Mutations in a nanobody directed at a bacterial thioesterase

The target is a bacterial thioesterase: MARIKIELPQEFDFSTEIPLRISDINYGGHLGHDSVVSLTHEARVRFLREYGYSELNIEGSALIVSDLVVVYRSEAFYGETVKIDIAVCDFNKYGCDLVYRITDKETQREIARVKTGIVFFDYATKKVVNVPEKFKSLFASKDEYKITIV

The starting nanobody, numbered sequentially along its chain, is the first baseline: EVQLVESGGGLVQPGGSLRLSCAASGRTSGLSVMAWFRQAPGQEREFVAGIFLLAGIPLYADSVRGRFTNSRDNSKNTLYLQMNSLRAEDTAVYYCAALGARSGGEFEEAEDYDYWGQGTLVTVSS

Computed backbone of the complex, before any changes:
């Protein structure tokens, strides 16, 4: 199996805090792996709302998640609050990456790193479209971000 | 690794149809896109069609949109390309390719793809 490394950018564009709920916890008493993906999704929606956007409307285009990488670092437990930092990275013609750092709010323990590939899409024409220029203009380049398949 | 094997190429008259198949085997988890590229003599490989594997969203170059249709057999890890209304300009070697996780939106450039099949020749001629 290929191993994937996510090297985080030094700066993030958005942060949010999410208290873990009992529904996030698996039977073994830890944050479930699928719950990491769900928390990532919640954070992404909050991030988009900060800019007046939704997954169906970013300057008139929809957002599609083209791929997903999760690197698990440590477990998390009921009663903890996670901090999720998001950075927009690696723009190209049709998309970019969203990169997420998930930490425990109290201890700063790193729980996971996540990357979602983002592609802009028009559901009416069923076409991939260019990244909206206004969206791209909101975020600084993050040269230190890197995703590697080893 | 990942192995890709194409089949279904052949000779067909203008206006005709062919169906290409690409069977994927090996470590296929973690792939982002499976795609078809084609290469005519003297030309570079060009993107034809593909699919985002996670989202299930088909992708088409404008030159084939409306004429070619992707589909996937969920049980056989096989990508199909139904090519209808074929034209002389569609004559090429068609390659199946697969892309691992990478920067979002990267699917059109052949040099970015990690795995390639051997190709299957499609000739559209009277």
């Amino acid at each position: 199996m290929a191993r994937i490394k996510i090297e985080l950018p030094q700066e993030f564009d958005f942060s949010t805090e999410i208290p873990l709920r009992i529904s996030d916890i698996n039977y073994g008493g830890h944050l479930g792996h699928d719950s990491v993906v769900s928390l990532t999704h919640e954070a992404r929606v909050r991030f988009l709302r900060e800019y007046g956007y939704s997954e169906l409307n970013i300057e008139g285009s929809a957002l599609i998640v083209s791929d997903l990488v999760v690197v698990y670092r440590s477990e998390a437990f009921y009663g903890e609050t996670v901090k999720i930092d998001i950075a927009v990275c690696d723009f190209n013609k049709y998309g970019c990456d969203l990169v997420y750092r998930i930490t425990d709010k109290e201890t700063q323990r790193e729980i996971a790193r996540v990357k979602t590939g983002i592609v802009f899409f028009d559901y009416a024409t069923k076409k991939v479209v260019n990244v909206p220029e206004k969206f791209k203009s909101l975020f600084a380049s993050k040269d230190e971000y890197k995703i590697t398949i080893v | 690794e990942v192995q890709l094997v194409e089949s279904g190429g052949g000779l067909v008259q203008p206006g005709g149809s062919l169906r290409l198949s690409c069977a994927a085997s090996g470590r296929t988890s973690g792939l982002s896109v499976m795609a078809w590229f084609r290469q005519a003599p003297g030309q570079e490989r060009e993107f034809v069609a593909g699919i985002f594997l996670l989202a299930g969203i088909p992708l088409y170059a404008d030159s084939v949109r409306g004429r070619f249709t992707n589909s996937r057999d969920n049980s056989k890890n096989t990508l199909y390309l139904q090519m209808n209304s074929l034209r002389a300009e569609d004559t090429a070697v068609y390659y199946c390719a697969a892309l691992g996780a990478r920067s979002g939106g990267e699917f059109e450039e052949a040099e970015d793809y990690d795995y390639w099949g051997q190709g299957t020749l499609v000739t559209v001629s009277s």

All structures and binding effects described here are computed predictions, not experimental measurements.

The first variant changes Gly104 to Phe and Phe107 to Met in the binder's CDR3. The glycine backbone hydrogen-bonds to target Asn92 and Asp97, and Phe107 rests against target Tyr94 and Val128. Per the model, binding moves sharply downward. No reliable pose emerges, possibly because a ring cannot fit where the backbone approaches so closely, though either mutation could be responsible.

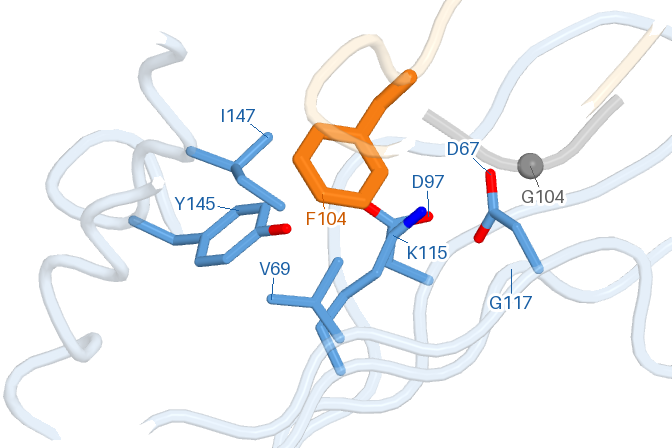
Gly104 to Phe is overlaid on the baseline pose near target Asp67, Asp97 and Lys115, with the old residue gray, the new orange and the target blue. In every panel, a dashed line is a polar contact in that particular model; the discussion ignores those that don't recur across predictions.

The next variant combines Leu54 to Arg, Ser103 to Tyr, Gly104 to Gln and Glu108 to Val. Leu54, in CDR2, lies against target Val65, Ser66 and Asp67, while the others share hydrogen bonds to target Asp90, Asn92, Tyr94 and Asp97. Engineered into the baseline, these mutations greatly loosen predicted binding. The binder cannot be placed with confidence, perhaps owing to crowding and lost hydrogen bonds.

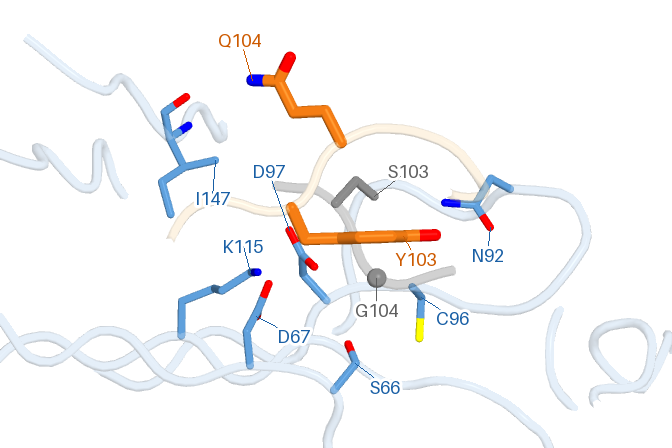
Ser103 to Tyr and Gly104 to Gln are overlaid on the baseline pose near target Asn92 and Asp97.

Leu54 to Tyr, on target strand residues 65 to 67, is paired with Glu106 to Thr, where the glutamate grazes target Asn92. The pair is predicted to be strongly unfavorable. No dependable complex results, and tyrosine may be too large for the leucine site.

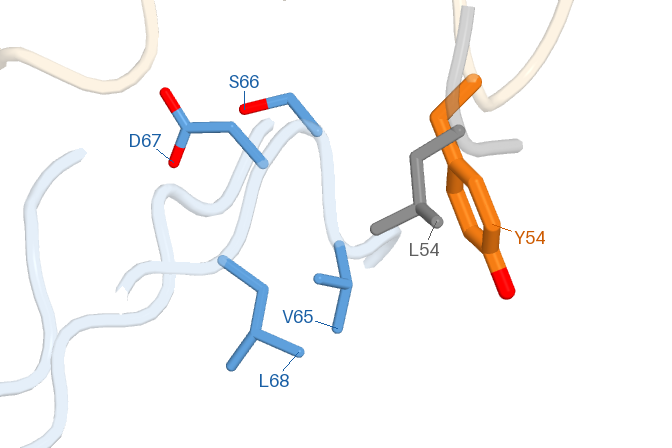
Leu54 to Tyr is shown beside target Val65, Ser66 and Asp67.

Leu54 to His alters the same strand contact on its own. It amounts to a large downgrade in predicted binding. The pose is again uncertain, suggesting that a flat, polar ring cannot replace leucine's aliphatic packing.

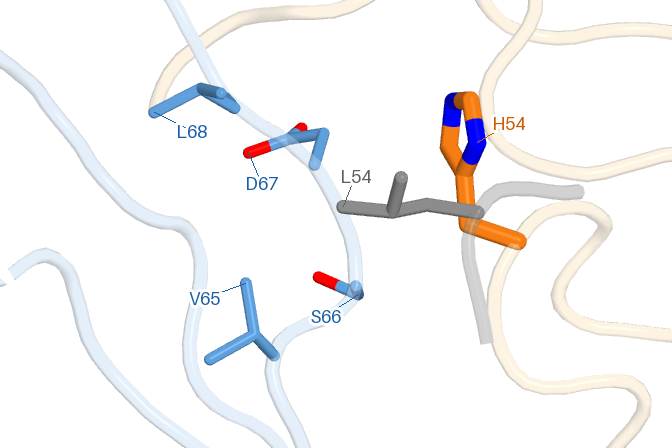
Leu54 to His is shown along target Val65 through Leu68.

Leu59 to Phe enlarges a CDR2 residue that only brushes target Val128. Modelled binding moves downward. The ring packs against target Phe121 and Val128, and its neighbors gain contacts, but binder Ser32 loses its hydrogen bond and packing with target Asp67. That loss may outweigh the local gains.

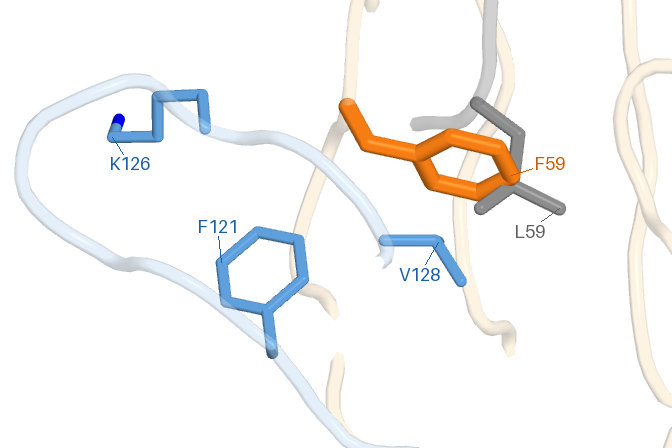
Leu59 to Phe appears with target Phe121, Lys126 and Val128.

Arg27 to Gln, Ser103 to Gly, Glu106 to Asp and Phe107 to Leu are introduced together. On the target, the arginine touches Met1, the serine hydrogen-bonds to Asp90 and Asn92, the glutamate grazes Asn92, and the phenylalanine meets Tyr94 and Val128. The set is expected to loosen binding greatly. Without a trustworthy pose, the cause remains unresolved.

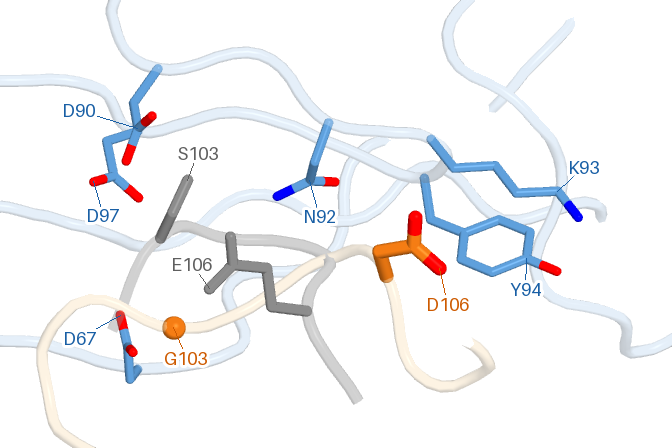
Ser103 to Gly and Glu106 to Asp appear with target Asp90, Asn92 and Tyr94.

Another variant carries Phe52 to Lys, Leu54 to Phe, Ile57 to Leu and Leu59 to Ile. The original CDR2 residues together cover target Ile64 through Asp67, Val119 and Phe121, and skim Val128. The prediction is strongly unfavorable. No clear binding mode is found, and placing a charge against target Val119 is one plausible cost.

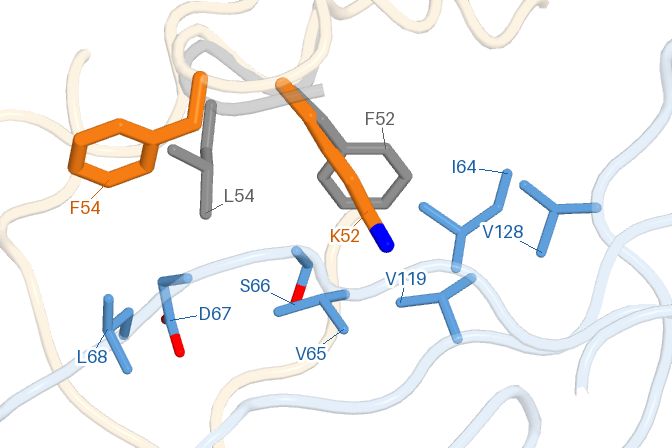
Leu54 to Phe and Phe52 to Lys are overlaid on the baseline pose near target Ser66, Asp67 and Val119.

Ser32 to Trp and Gly104 to His replace small residues, the first hydrogen-bonded to target Asp67 and the second to target Asn92 and Asp97. The model treats them as a severe downgrade. It gives no convincing pose, conceivably because one or both sites lack room for a ring.

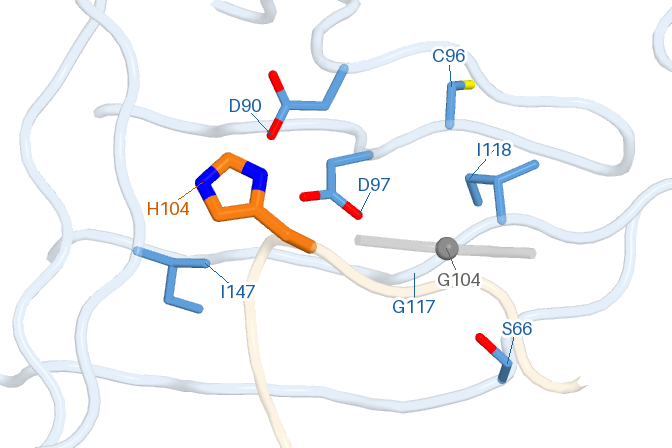
Gly104 to His is overlaid on the baseline pose near target Asp90, Cys96 and Asp97.

Leu59 to Met changes the light contact with target Val128. Computed binding moves neither appreciably up nor down, and the baseline is kept. Methionine touches that valine just as lightly, while binder Phe52 now packs against it. A flexible chain seems easier to accommodate here than a ring.

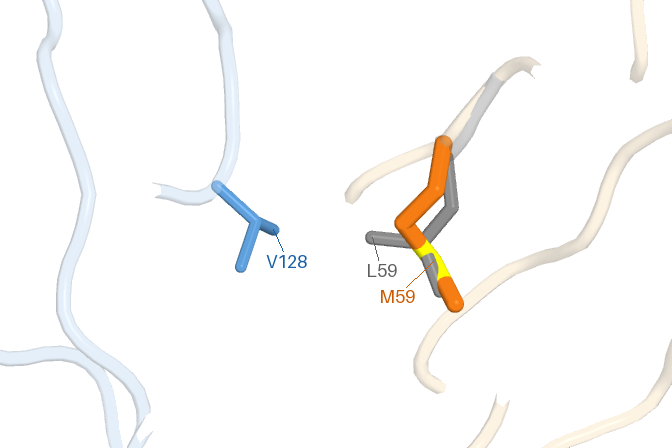
Leu59 to Met is shown beside target Val128.

Ala55 to Met lengthens a CDR2 residue in marginal contact with target Ile64 and Val65. Built into the baseline, it loosens predicted binding. Methionine settles against target Ile64, and binder Glu106 gains a hydrogen bond to the target Lys93 backbone, so the contacts do not explain the decline.

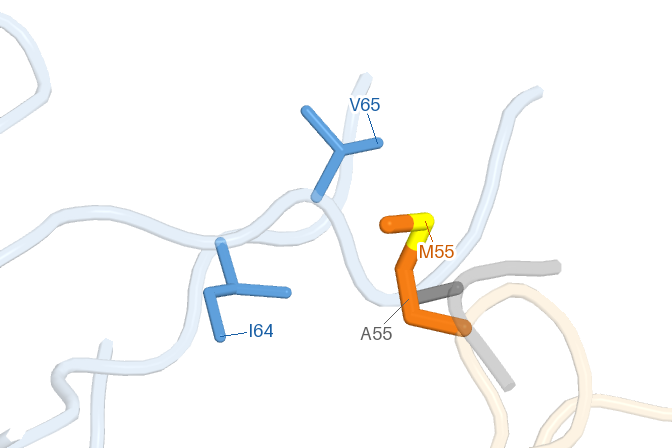
Ala55 to Met appears with target Ile64 and Val65.

Gly100 to Leu accompanies Glu106 to Asp in CDR3. The glycine has no consistent partner, and the glutamate just reaches target Asn92. The pair is predicted to be favorable and becomes the baseline. Leu100 packs against target Ile149, while Asp106 brushes target Tyr94. Added hydrophobic contact may help, although neither mutation is tested alone.

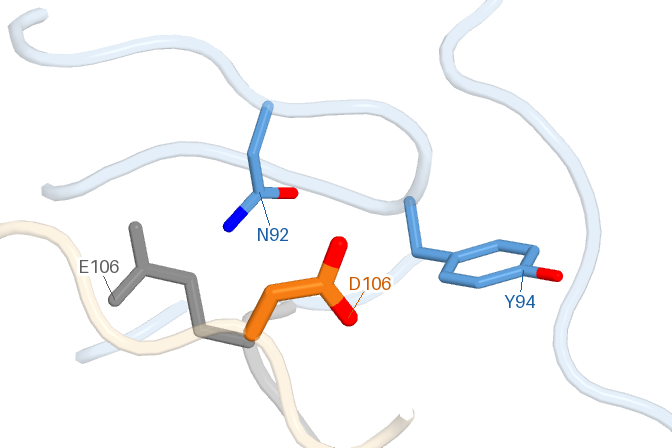
Glu106 to Asp is shown with target Asn92 and Tyr94.

Arg102 to Thr shortens a CDR3 residue that only skims target Lys115, Ile147 and Ile149. This is an upgrade to predicted binding and is carried forward. Threonine nestles among target Ile4, Val69, Ile147 and Ile149, although binder Ser103 and Gly104 give up contacts with target Tyr145, Ile147 and Asp90. A compact, methyl-bearing residue probably suits this hydrophobic patch better than a long cation beside target Lys115.

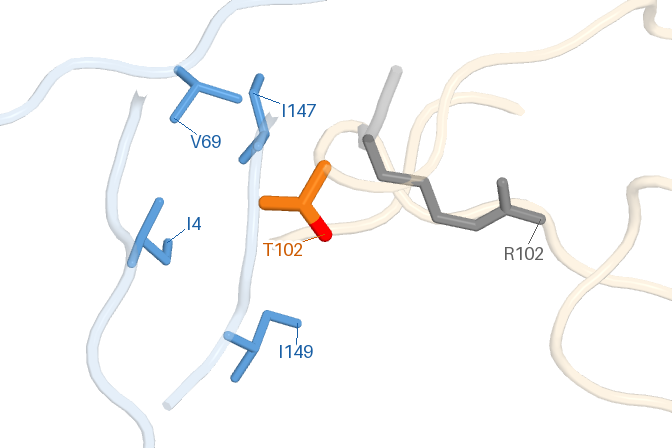
Arg102 to Thr appears with target Ile4, Val69, Ile147 and Ile149.

Leu54 to His is next combined with Phe107 to Leu. In this baseline, the leucine contacts target Ser66 and Asp67, and the phenylalanine contacts target Tyr94 and Val128. According to the model, binding falls steeply. His54 hardly reaches the strand, Leu107 has no stable partner, and the salt bridge from binder Asp62 to target Lys127 disappears. Both replacements appear to weaken packing.

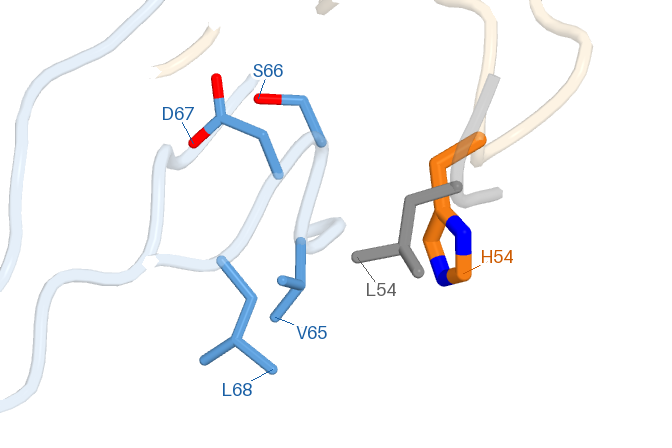
Leu54 to His is drawn beside target Val65, Ser66 and Asp67.

Leu59 to Met and Asp106 to Trp alter residues that respectively graze target Val128 and now rest on target Tyr94. Together they markedly loosen computed binding. Tryptophan spreads over target Asn92, Lys93 and Tyr94, while binder Thr102 loses target Val69. Since Met59 is neutral in the starting design, tryptophan is the likelier cause, though the contacts offer no clear reason.

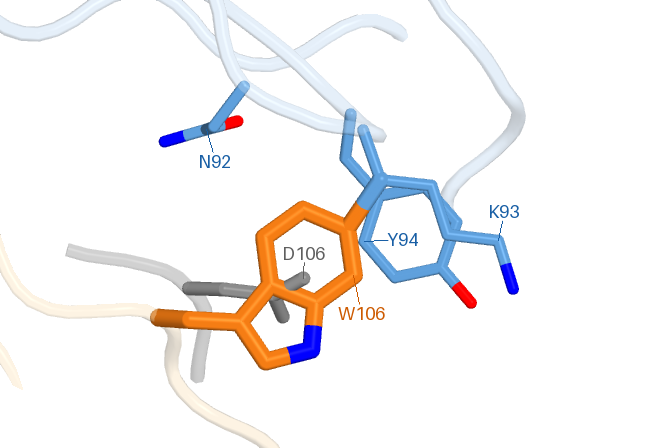
Asp106 to Trp is shown with target Asn92, Lys93 and Tyr94.

Leu99 to Met, Asp106 to Glu, Glu108 to Asp and Asp112 to Asn come together in CDR3. Leu99 and Asp112 lack persistent target contacts. Asp106 and Glu108 lie against target Tyr94, with Glu108 also hydrogen-bonded to it and salt-bridged to target Lys93. The combination is favorable in the model and becomes the baseline. Glu106 lines target Asn92 through Tyr94 and hydrogen-bonds to the Lys93 backbone, while Asp108 keeps its tyrosine contacts without the salt bridge. Binder Phe52 gains target Val128, and binder Thr102 loses target Val69. Glutamate's longer reach may help, but its contribution is not isolated.

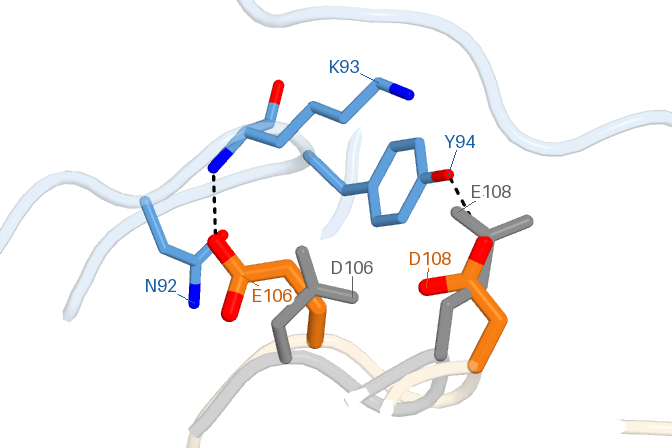
Asp106 to Glu and Glu108 to Asp appear with target Asn92, Lys93 and Tyr94.

Leu54 to Ile and Gly105 to Thr modify the contact with target Val65 through Asp67 and a faint one with target Asn92. They represent a major predicted downgrade. Ile54 retains only target Asp67, while Thr105 hydrogen-bonds to target Asn92 and meets target Val119. Binder Ser32 loses its hydrogen bond to target Asp67, and binder Glu106 leaves target Tyr94. Branching next to the backbone may fit poorly at either site.

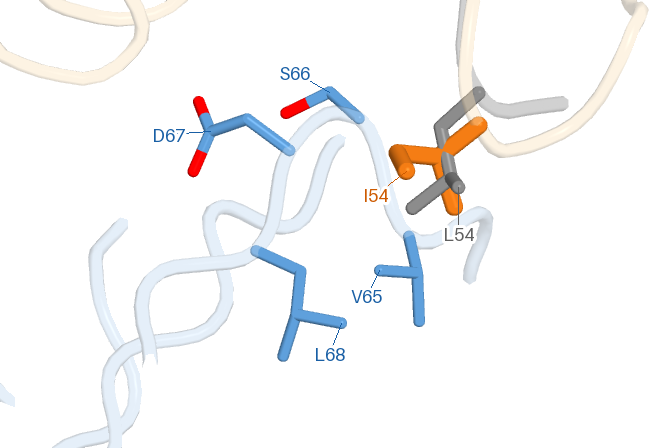
Leu54 to Ile is shown along target Val65 through Leu68.

Gly30 to Ser is combined with Ala101 to Gly, Thr102 to Arg and Asp108 to Glu. Gly30 has no steady partner, whereas Ala101 touches target Asp67 and hydrogen-bonds through its backbone to target Lys115. Thr102 occupies the target's isoleucine patch, and Asp108 engages target Tyr94. Predicted binding moves far downward. The pose shifts, Gly101 and Arg102 make only glancing contacts, and Glu108 keeps the tyrosine. Despite some new packing elsewhere, binder Asp62 loses its salt bridge and binder Phe107 leaves target Val128. The result is consistent with the earlier preference for Thr102.

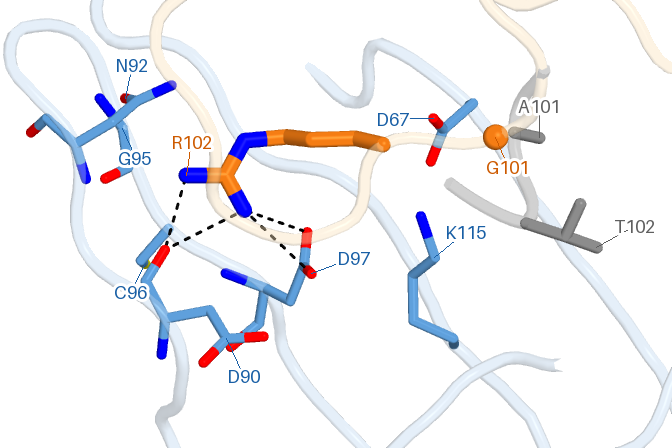
Thr102 to Arg and Ala101 to Gly appear near target Asp67, Asp97 and Lys115, with the baseline binder overlaid on the new pose.

The best design overall carries Met99, Leu100, Thr102, Asp108 and Asn112, with position 106 returned to Glu, and is predicted to bind far better than the start: EVQLVESGGGLVQPGGSLRLSCAASGRTSGLSVMAWFRQAPGQEREFVAGIFLLAGIPLYADSVRGRFTNSRDNSKNTLYLQMNSLRAEDTAVYYCAAMLATSGGEFDEAENYDYWGQGTLVTVSS

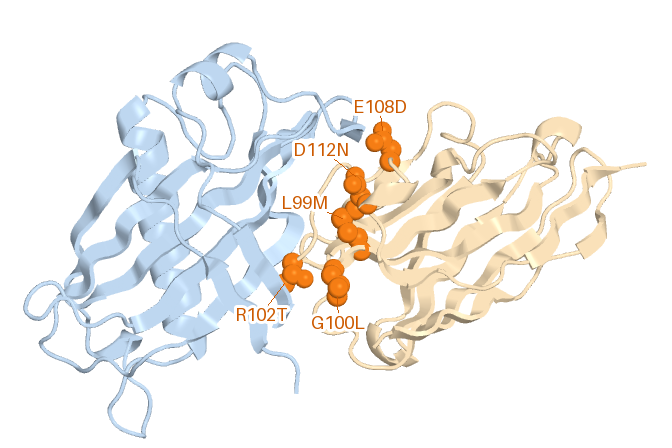
The whole final complex shows the target in pale blue, the binder in pale orange and side chains differing from the start as orange spheres.

The predictions favor closely fitted hydrophobic side chains on the target's strands. In the confidently modelled final interface, binder Phe52 covers target Ser66, Val119 and Val128, binder Leu54 lies on target Val65 through Asp67, and binder Ile57 meets target Ile64 and Phe121. Binder Phe107 spans target Tyr94 and Val128. Compact Thr102, against target Ile4, Ile147 and Ile149, provides the only gain traced to a single mutation.

Around this core, the model favors small binder residues, Ser32 and Ala101, beside target Asp67, and acidic ones elsewhere: Glu106 and Asp108 at the target's Asn92 to Tyr94 loop, and framework Asp62 opposite target Lys127. In the binder, it disfavors His54, Met55, Phe59, Arg102 and probably Trp106. Every variant replacing Leu54, Gly104 or Phe107 fares far worse, so the predictions support retaining them, although only Leu54 is tested by itself.